# A minibinder against D-sedoheptulose 7-phosphate isomerase

An arginine projected from an alanine-rich helix at the binding site on D-sedoheptulose 7-phosphate isomerase from Actinomycetes, offering a charged tip and a long stem to pack against. The binder was a 63-residue miniprotein that met this surface with two helices and their connecting loop. All structures and binding outcomes here were computational estimates, and none was measured.

Target sequence: MHPHLSQLSAALTAVDPDTPKIHAWGAALARVLRAGGRLLACGNGGSAAEAQHLTAELVGRFRADRRPYAAIPLHADTSTSTAIVNDFGAEELYARQVRAHGRPGDVLICLSTSGASKNVLAAVEVAREAGLATWALTGPAPNPLAGLCDDALAVPSDDPTTVQEVHLAVIHMLCDVIEAAEPGT

Starting binder: DEDYEEFEELARLANYRAFLKKMIKLLPADGDEEGEEFIREYLRIRAERIRRILRRFRRRKKQ

Predicted complex (target, then binder):
């Protein structure tokens, strides 16, 4: 077996005890979205790609046809991103957008393999002040995001690529739970 | 400060517990029973974490 596959298999086994958390997150998020709330999602690099993968599954669909849900990947508007970085600084990239879009009872999901990304931490501070639930997908605990957010799933792998692969599995598990919550599924 | 950090953690746990309880109430009457049980199970898990923090805090105050 290729060493990367062995690392991934071990990391997946290690997060199995987080299944109740993933189930609760999906059930809670489904309720937020069905009530007209929204998901905001952010991360950097490969974690930004995963943030938009999650939001695309919600605005589009996962497996079965269903109503679209409100979900915003905070990195994706390049005009907004360049304006914020130029006028307010790089740490404000996601925080300013949480301030603009976040409403009490919405959810912010943050993805960071290090758990220490400054622009993500700033977004969480704003989200908490604005009354959003804050959830983090990170690498090994302890890390700043796991300590700051309302809740976190920390993958115990030192390899960021393995961490991101586990995060994608969690994203799909969340989508499964959300879809199962739809009436008539 | 260790006491301040534990107080902040307890406050976050309480606020998030209230959020999860609110999510249960948003369920339609004949809606997602499986999702309700997921949230209730996780609330039980988190209640145990709160109890462990309180035990640790009490032990340190007695010493």
């Amino acid at each position: 077996m290729h060493p990367h596959l062995s690392q991934l298999s071990a990391a997946l086994t290690a997060v199995d005890p987080d299944t109740p958390k993933i189930h609760a997150w999906g059930a809670a998020l489904a309720r937020v979205l069905r009530a007209g709330g929204r998901l905001l999602a952010c991360g950097n690099g490969g974690s930004a790609a995963e943030a938009q993968h999650l939001t695309a599954e919600l605005v589009g669909r996962f497996r079965a046809d269903r109503r679209p849900y409100a979900a915003i990947p905070l990195h994706a508007d390049t005009s907004t991103s360049t304006a914020i970085v130029n006028d307010f600084g790089a740490e404000e990239l996601y925080a300013r957008q949480v301030r603009a879009h976040g409403r009490p009872g919405d959810v912010l999901i943050c993805l960071s393999t290090s758990g220490a990304s400054k622009n993500v931490l700033a977004a969480v501070e704003v989200a908490r002040e604005a009354g959003l639930a804050t959830w983090a997908l990170t690498g090994p605990a302890p890390n700043p995001l796991a300590g700051l957010c309302d809740d976190a799933l920390a993958v115990p792998s030192d390899d960021p690529t393995t961490v991101q692969e586990v995060h994608l599995a969690v994203i799909h598990m969340l989508c499964d739970v959300i879809e199962a919550a739809e009436p008539g599924t | 400060d260790e006491d301040y950090e534990e107080f902040e953690e307890l406050a976050r746990l309480a606020n998030y517990r209230a959020f999860l309880k609110k999510m249960i109430k948003l369920l339609p009457a004949d809606g997602d029973e499986e999702g309700e049980e997921f949230i209730r199970e996780y609330l039980r898990i988190r209640a145990e974490r709160i109890r462990r923090i309180l035990r640790r805090f009490r032990r340190r105050k007695k010493q």

That arginine was target Arg31. Each step introduced mutations into the best binder so far, called the template.

## The nonpolar contacts and the loop

Step 1 introduced p.Phe19Leu + p.Asp30Glu + p.Phe38Tyr and, versus the template, gave a far weaker predicted binder. Phe19, on binder helix 1, had rested on target Val32 and Ala133, and Phe38, on helix 2, on target His23, Ala27 and Val177. Loop residue Asp30 had no steady partner. The variant could not be placed reliably on the target. Shrinking one nonpolar anchor or adding a hydroxyl to the other might have been responsible.

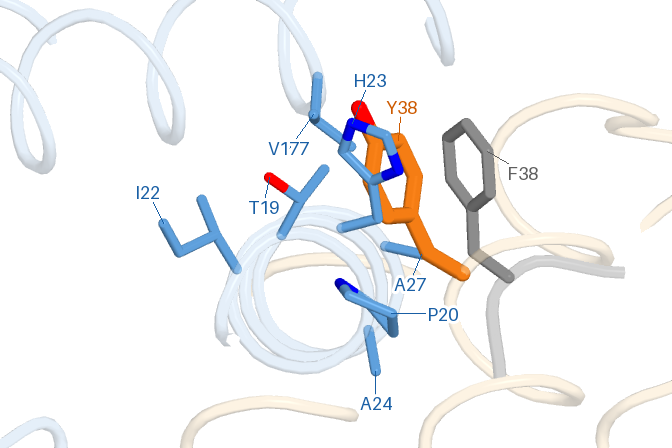
Position 38 in p.Phe38Tyr, overlaid on the template's pose near target His23, Ala27 and Val177, with the old side chain gray, the new one orange and target residues blue. Here and below, any dashes link polar atoms that lie close in one sampled model; a bond that most other predictions lack is treated as absent in the text.

For step 2, p.Phe19Leu + p.Leu26Ile + p.Phe38Tyr, the computed affinity declined steeply. Binder Leu26, at the end of helix 1, had lain against target Arg31. Again no dependable complex emerged, and suspicion fell on the two mutations shared with step 1.

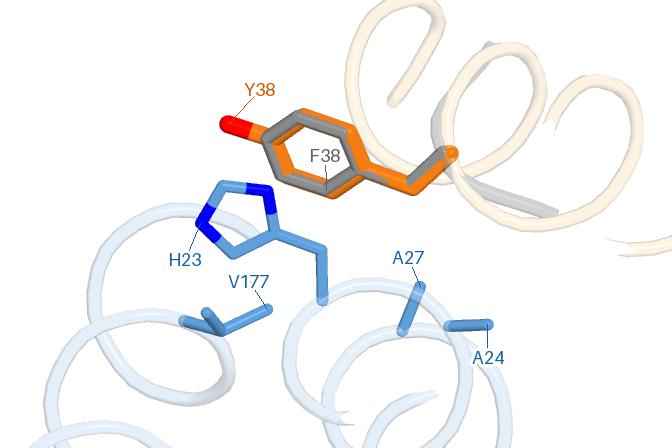
p.Phe38Tyr beside target His23, Ala24, Ala27 and Val177.

With p.Leu27Arg + p.Glu41Leu + p.Arg46Ala installed in step 3, the binder was predicted to be about equivalent and was not kept. Loop residue Leu27 had packed against target Arg31, which the new arginine only grazed. Position 41 hardly reached target Pro20 either way, and Ala46 gave up a salt bridge to target Asp151. Binder Tyr16 lost target Trp135, while binder Arg12 left the like-charged target Arg128 and settled on target Gly147 and Leu148. Either the lost contacts mattered little or the gains offset them.

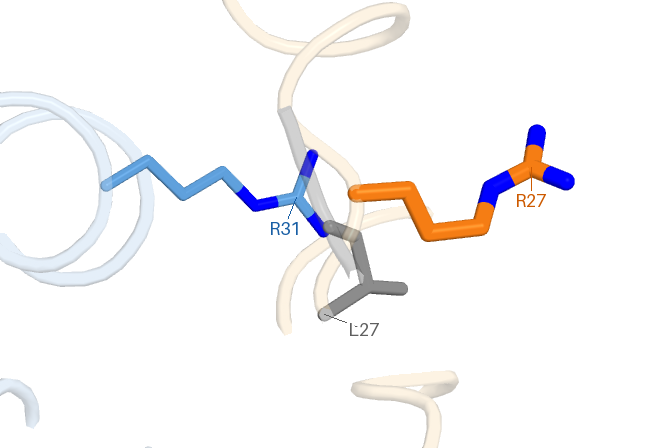
p.Leu27Arg beside target Arg31.

The step 4 variant, p.Leu26Ile + p.Asp30Glu, was expected to bind much less tightly than the template. Its position on the target was uncertain, although the binder's aromatic residues were intact. Isoleucine branches close to the backbone and may have fitted the helix end or target Arg31 less well than leucine, but it was not tested alone.

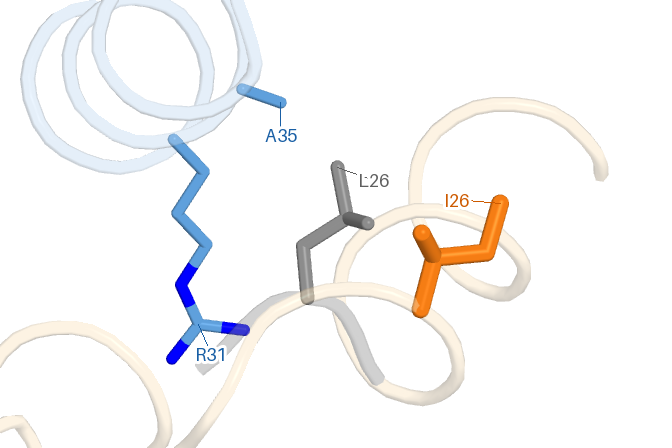
p.Leu26Ile near target Arg31 and Ala35.

## Helix 2 and the aromatic residues

In step 5, p.Asp32Glu + p.Glu41Lys + p.Tyr42Ser was predicted to reduce affinity sharply. Binder Tyr42 had covered target Pro20, Lys21 and Ala24 and hydrogen-bonded to target Asp151, whereas serine only brushed Ala24. In the binder loop, Glu32 kept the salt bridge to target Arg31 but lost a backbone hydrogen bond, and Lys41 stayed peripheral. The binder shifted, pulling its Tyr16 off target Asp151 and its Phe38 off target Ala27. Loss of the broad ring was the likeliest cause.

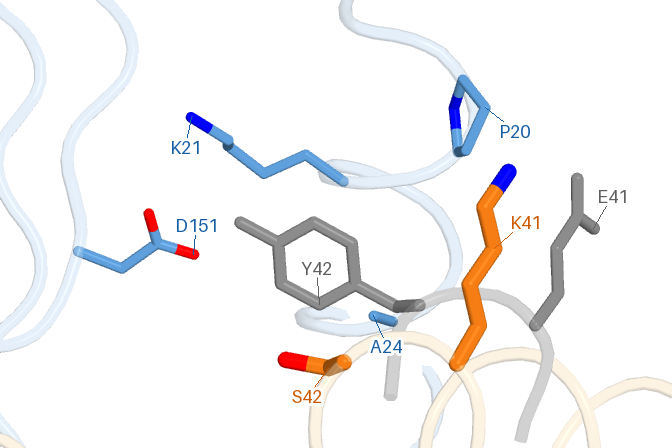
p.Tyr42Ser and p.Glu41Lys with target Pro20, Lys21, Ala24 and Asp151.

Step 6 made p.Glu36Arg + p.Glu41Gln + p.Tyr42Phe, which the prediction rated a far weaker binder than the template. No trustworthy binding mode was found. Phenylalanine kept the ring but lacked the hydroxyl that could bond to target Asp151. Binder Glu36 had also lain at the fringe of target Arg31, where an arginine could be repelled, so the hydroxyl was only one possible explanation.

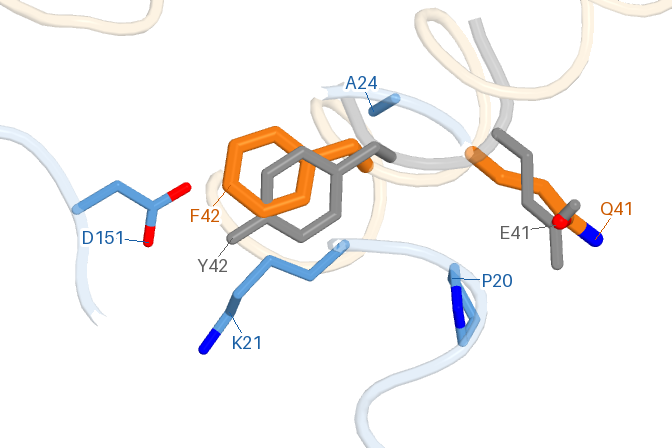
p.Tyr42Phe and p.Glu41Gln overlaid on the template's pose, near target Pro20, Lys21, Ala24 and Asp151.

For p.Asp30Glu + p.Ile39Leu, in step 7, the modelled affinity declined. Leu39, on binder helix 2, kept isoleucine's contacts with target Ala27, Ala28 and Arg31 and added Ala24, while binder Glu30 found no lasting partner. These contacts did not explain the decline.

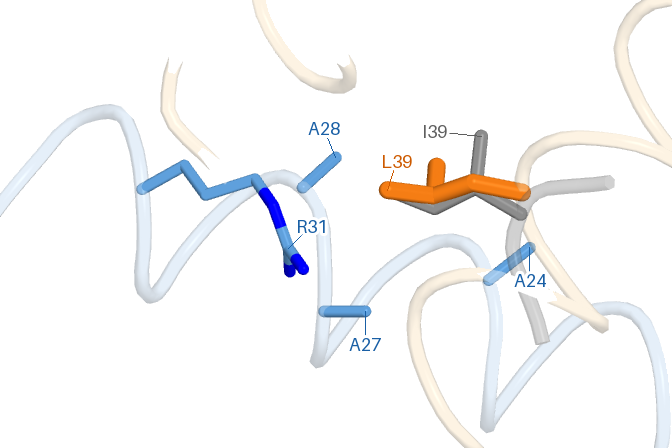
p.Ile39Leu against target Ala24, Ala27, Ala28 and Arg31.

With p.Phe19Leu + p.Phe38Tyr installed in step 8, the binder was predicted to be greatly inferior. It had no well-defined pose, so this pair was enough to reproduce the results of steps 1 and 2. Leucine might have underfilled the space by target Val32 and Ala133, or tyrosine might have been too polar beside target Val177.

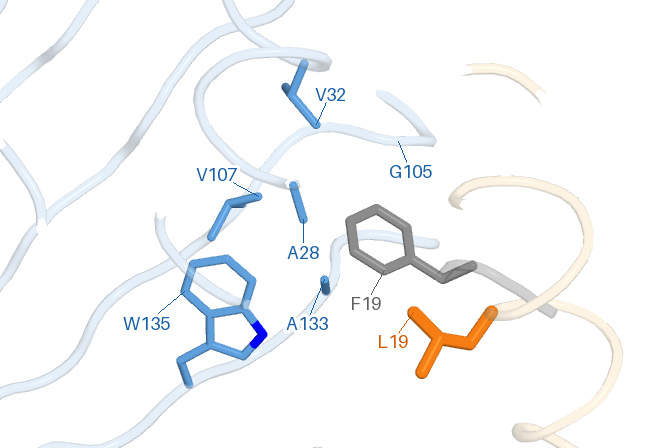
p.Phe19Leu overlaid on the template's pose, near target Ala28, Val32, Ala133 and Trp135.

## Around target Trp135, Arg31 and Arg34

The step 9 variant, p.Tyr16Thr + p.Leu27Ala, was expected to bind more tightly and became the template. Tyr16, on binder helix 1, had hydrogen-bonded to target Trp25, Trp135 and Asp151. Threonine instead bonded to the backbone of target Asp150, and binder Ala27 scarcely met target Arg31. Elsewhere in the binder, Phe19 reached target Trp135, Pro28 reached target Arg34, and Arg12 packed on target Gly147, away from target Arg128. Smaller side chains may have let the binder seat better, though neither mutation could be credited alone.

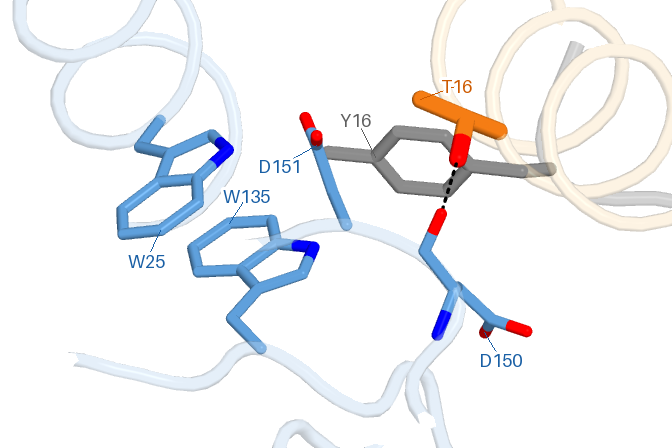
p.Tyr16Thr with target Trp25, Trp135, Asp150 and Asp151.

In step 10, p.Asp3Ala + p.Met23His + p.Pro28Arg was predicted to reduce affinity greatly against this new template. The complex could not be modelled with confidence. Binder Asp3 had made no steady contact, but Met23, on helix 1, had nestled among target Ala28, Arg31 and Val32, a spot that a rigid, polar histidine might suit poorly. Replacing binder Pro28 also removed a loop constraint and put a positive charge near target Arg34.

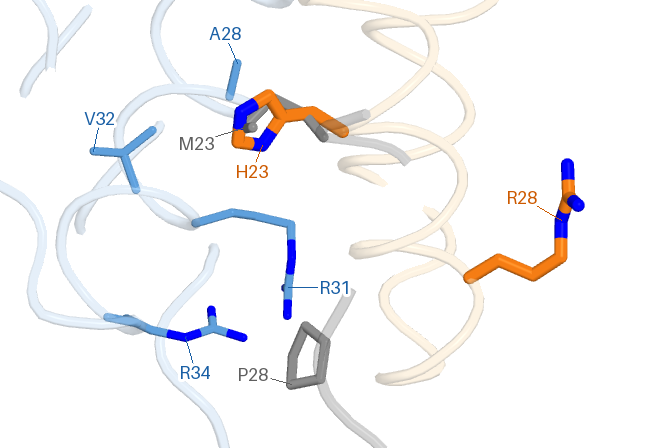
p.Met23His and p.Pro28Arg with target Ala28, Arg31, Val32 and Arg34.

Step 11 combined p.Asp30Glu + p.Phe38Tyr + p.Ile39Leu, gave a stronger predicted binder than the template, and was carried forward. Binder Glu30, longer than aspartate, now formed a salt bridge with target Arg34 and packed on target Pro183. Tyr38 held target His23 and Val177 but released Ala27, and Leu39 again added target Ala24. Binder Phe19 traded target Val32 for Ala28, while binder Leu26 and Pro28 loosened from target Ala35 and Arg34, respectively.

Two of these mutations had fared worse in step 7, so their value apparently depended on Tyr38, the step 9 mutations, or both. Tyr38 was evidently acceptable here, which pointed toward Leu19 in the earlier losses.

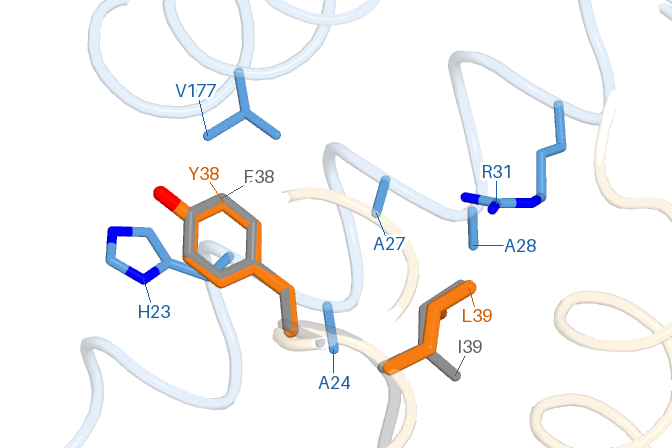
p.Ile39Leu and p.Phe38Tyr with target His23, Ala24, Ala27, Ala28, Arg31 and Val177.

## Along helix 1

For step 12, p.Tyr4Glu + p.Leu13Ile + p.Phe19Leu, the computed affinity fell far below that of the updated template. The variant had no reliable placement. Binder Tyr4 and Leu13 had no steady hold on the target, whereas Phe19 had spanned target Ala28, Ala133 and Trp135. Loss of that ring was the simplest explanation, although effects on the binder's own fold remained possible.

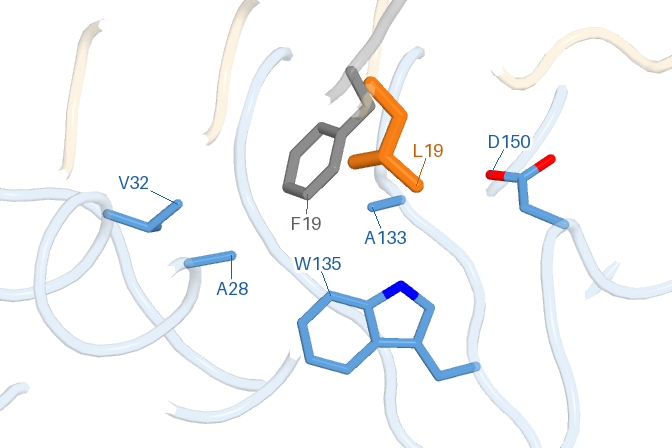
p.Phe19Leu overlaid on the template's pose, near target Ala28, Val32, Ala133 and Trp135.

With p.Phe19Leu + p.Met23His + p.Pro28Arg installed in step 13, the binder was predicted to be much inferior, and its pose was unresolved. Binder Pro28 by then only skimmed target Arg31 and Arg34. Phe19 and Met23, one helical turn apart, had both rested on target Ala28, so replacing them probably disrupted a continuous nonpolar surface.

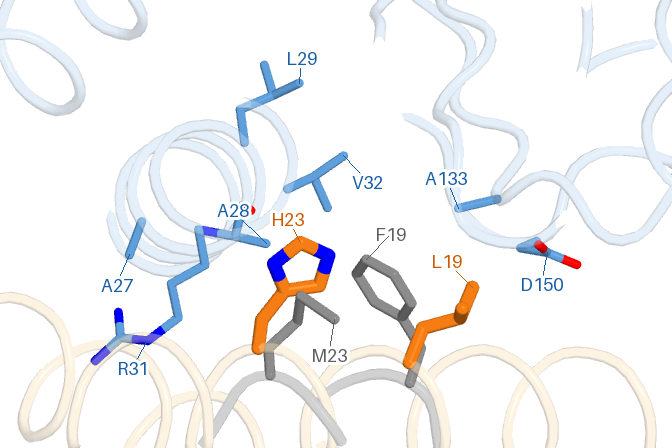
p.Met23His and p.Phe19Leu overlaid on the template's pose, near target Ala28, Arg31, Val32 and Ala133.

The step 14 variant, p.Met23Ala + p.Gly35Ser, was expected to bind less tightly than the template. Binder Ala23 kept target Ala28 and the backbone hydrogen bond to target Arg31, but lost methionine's packing on Arg31 and Val32. Ser35, on binder helix 2, gained contact with target Ala27 and a hydrogen bond to Arg31. Binder Phe19 regained target Val32 and binder Arg12 added target Leu148 and Asp150, while binder Glu30 left target Pro183. The gains apparently did not make up for the lost packing.

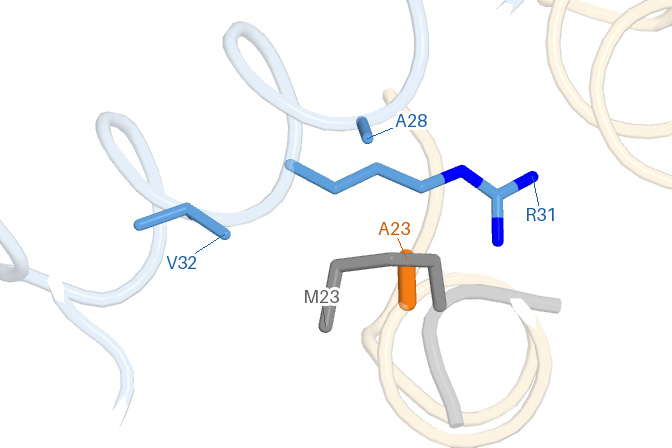
p.Met23Ala with target Ala28, Arg31 and Val32.

In step 15, p.Phe19Leu + p.Met23Ala + p.Gly35Ser was predicted to reduce affinity severely. It differed from step 14 only at position 19, yet no longer docked convincingly. This isolated the cost of p.Phe19Leu in that background and suggested that leucine could not replace a broad ring against target Ala28, Ala133 and Trp135.

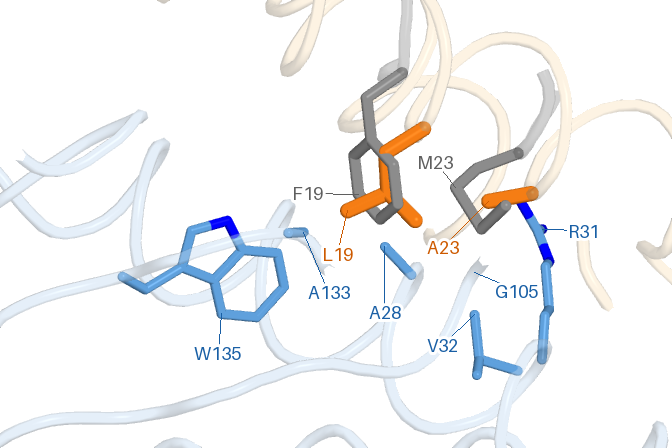
p.Phe19Leu and p.Met23Ala with target Ala28, Arg31, Val32, Ala133 and Trp135.

Step 16 introduced p.Glu8Gly + p.Leu10Ile, a weaker predicted binder than the template. Neither position touched the target steadily before or after, so contacts offered no explanation. Glycine, and to a lesser degree isoleucine, favors helices less than the residue it replaced, and helix 1 may have been destabilized.

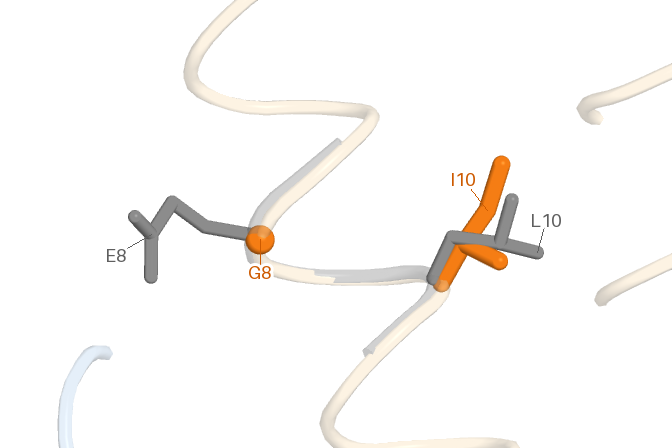
p.Glu8Gly and p.Leu10Ile, with no target residue close enough to be drawn.

## The interface as a whole

The best design came from step 11 and carried p.Tyr16Thr + p.Leu27Ala + p.Asp30Glu + p.Phe38Tyr + p.Ile39Leu. Its interface was modelled with confidence, and it was predicted to bind better than the starting binder.

Final binder: DEDYEEFEELARLANTRAFLKKMIKLAPAEGDEEGEEYLREYLRIRAERIRRILRRFRRRKKQ

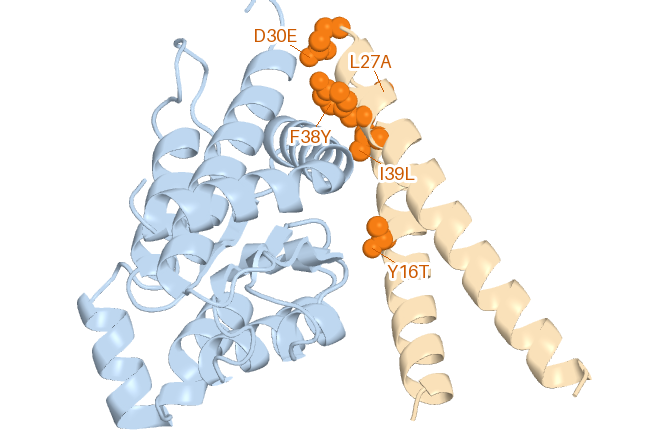
The whole final complex, with the target pale blue, the binder pale orange and the side chains that differ from the start as orange spheres.

On binder helix 1, the predictions favored an aromatic ring at 19 over target Ala28, Ala133 and Trp135, and a long, flexible nonpolar side chain at 23 against target Arg31 and Val32. They also favored small residues at 16 and in the loop at 27, adopted as a pair. Target Arg31 was met by packing from binder Leu26 and Leu39 and by an acid at 32, and target Arg34 by glutamate at 30.

On helix 2, the favored arrangement was tyrosine at 42, covering target Pro20, Lys21 and Ala24 and bonding to target Asp151, with an aromatic at 38 against target His23 and Val177. Glu30, Tyr38 and Leu39 were favored as a set on the step 9 template. The salt bridge from binder Arg46 appeared less essential.

The predictions argued most clearly against leucine at 19. With less certainty, since the mutations came in groups, they also argued against replacing Met23 or Tyr42, isoleucine at 26, arginine at 28 or 36 near the target's arginines, and helix-weakening residues even away from the interface.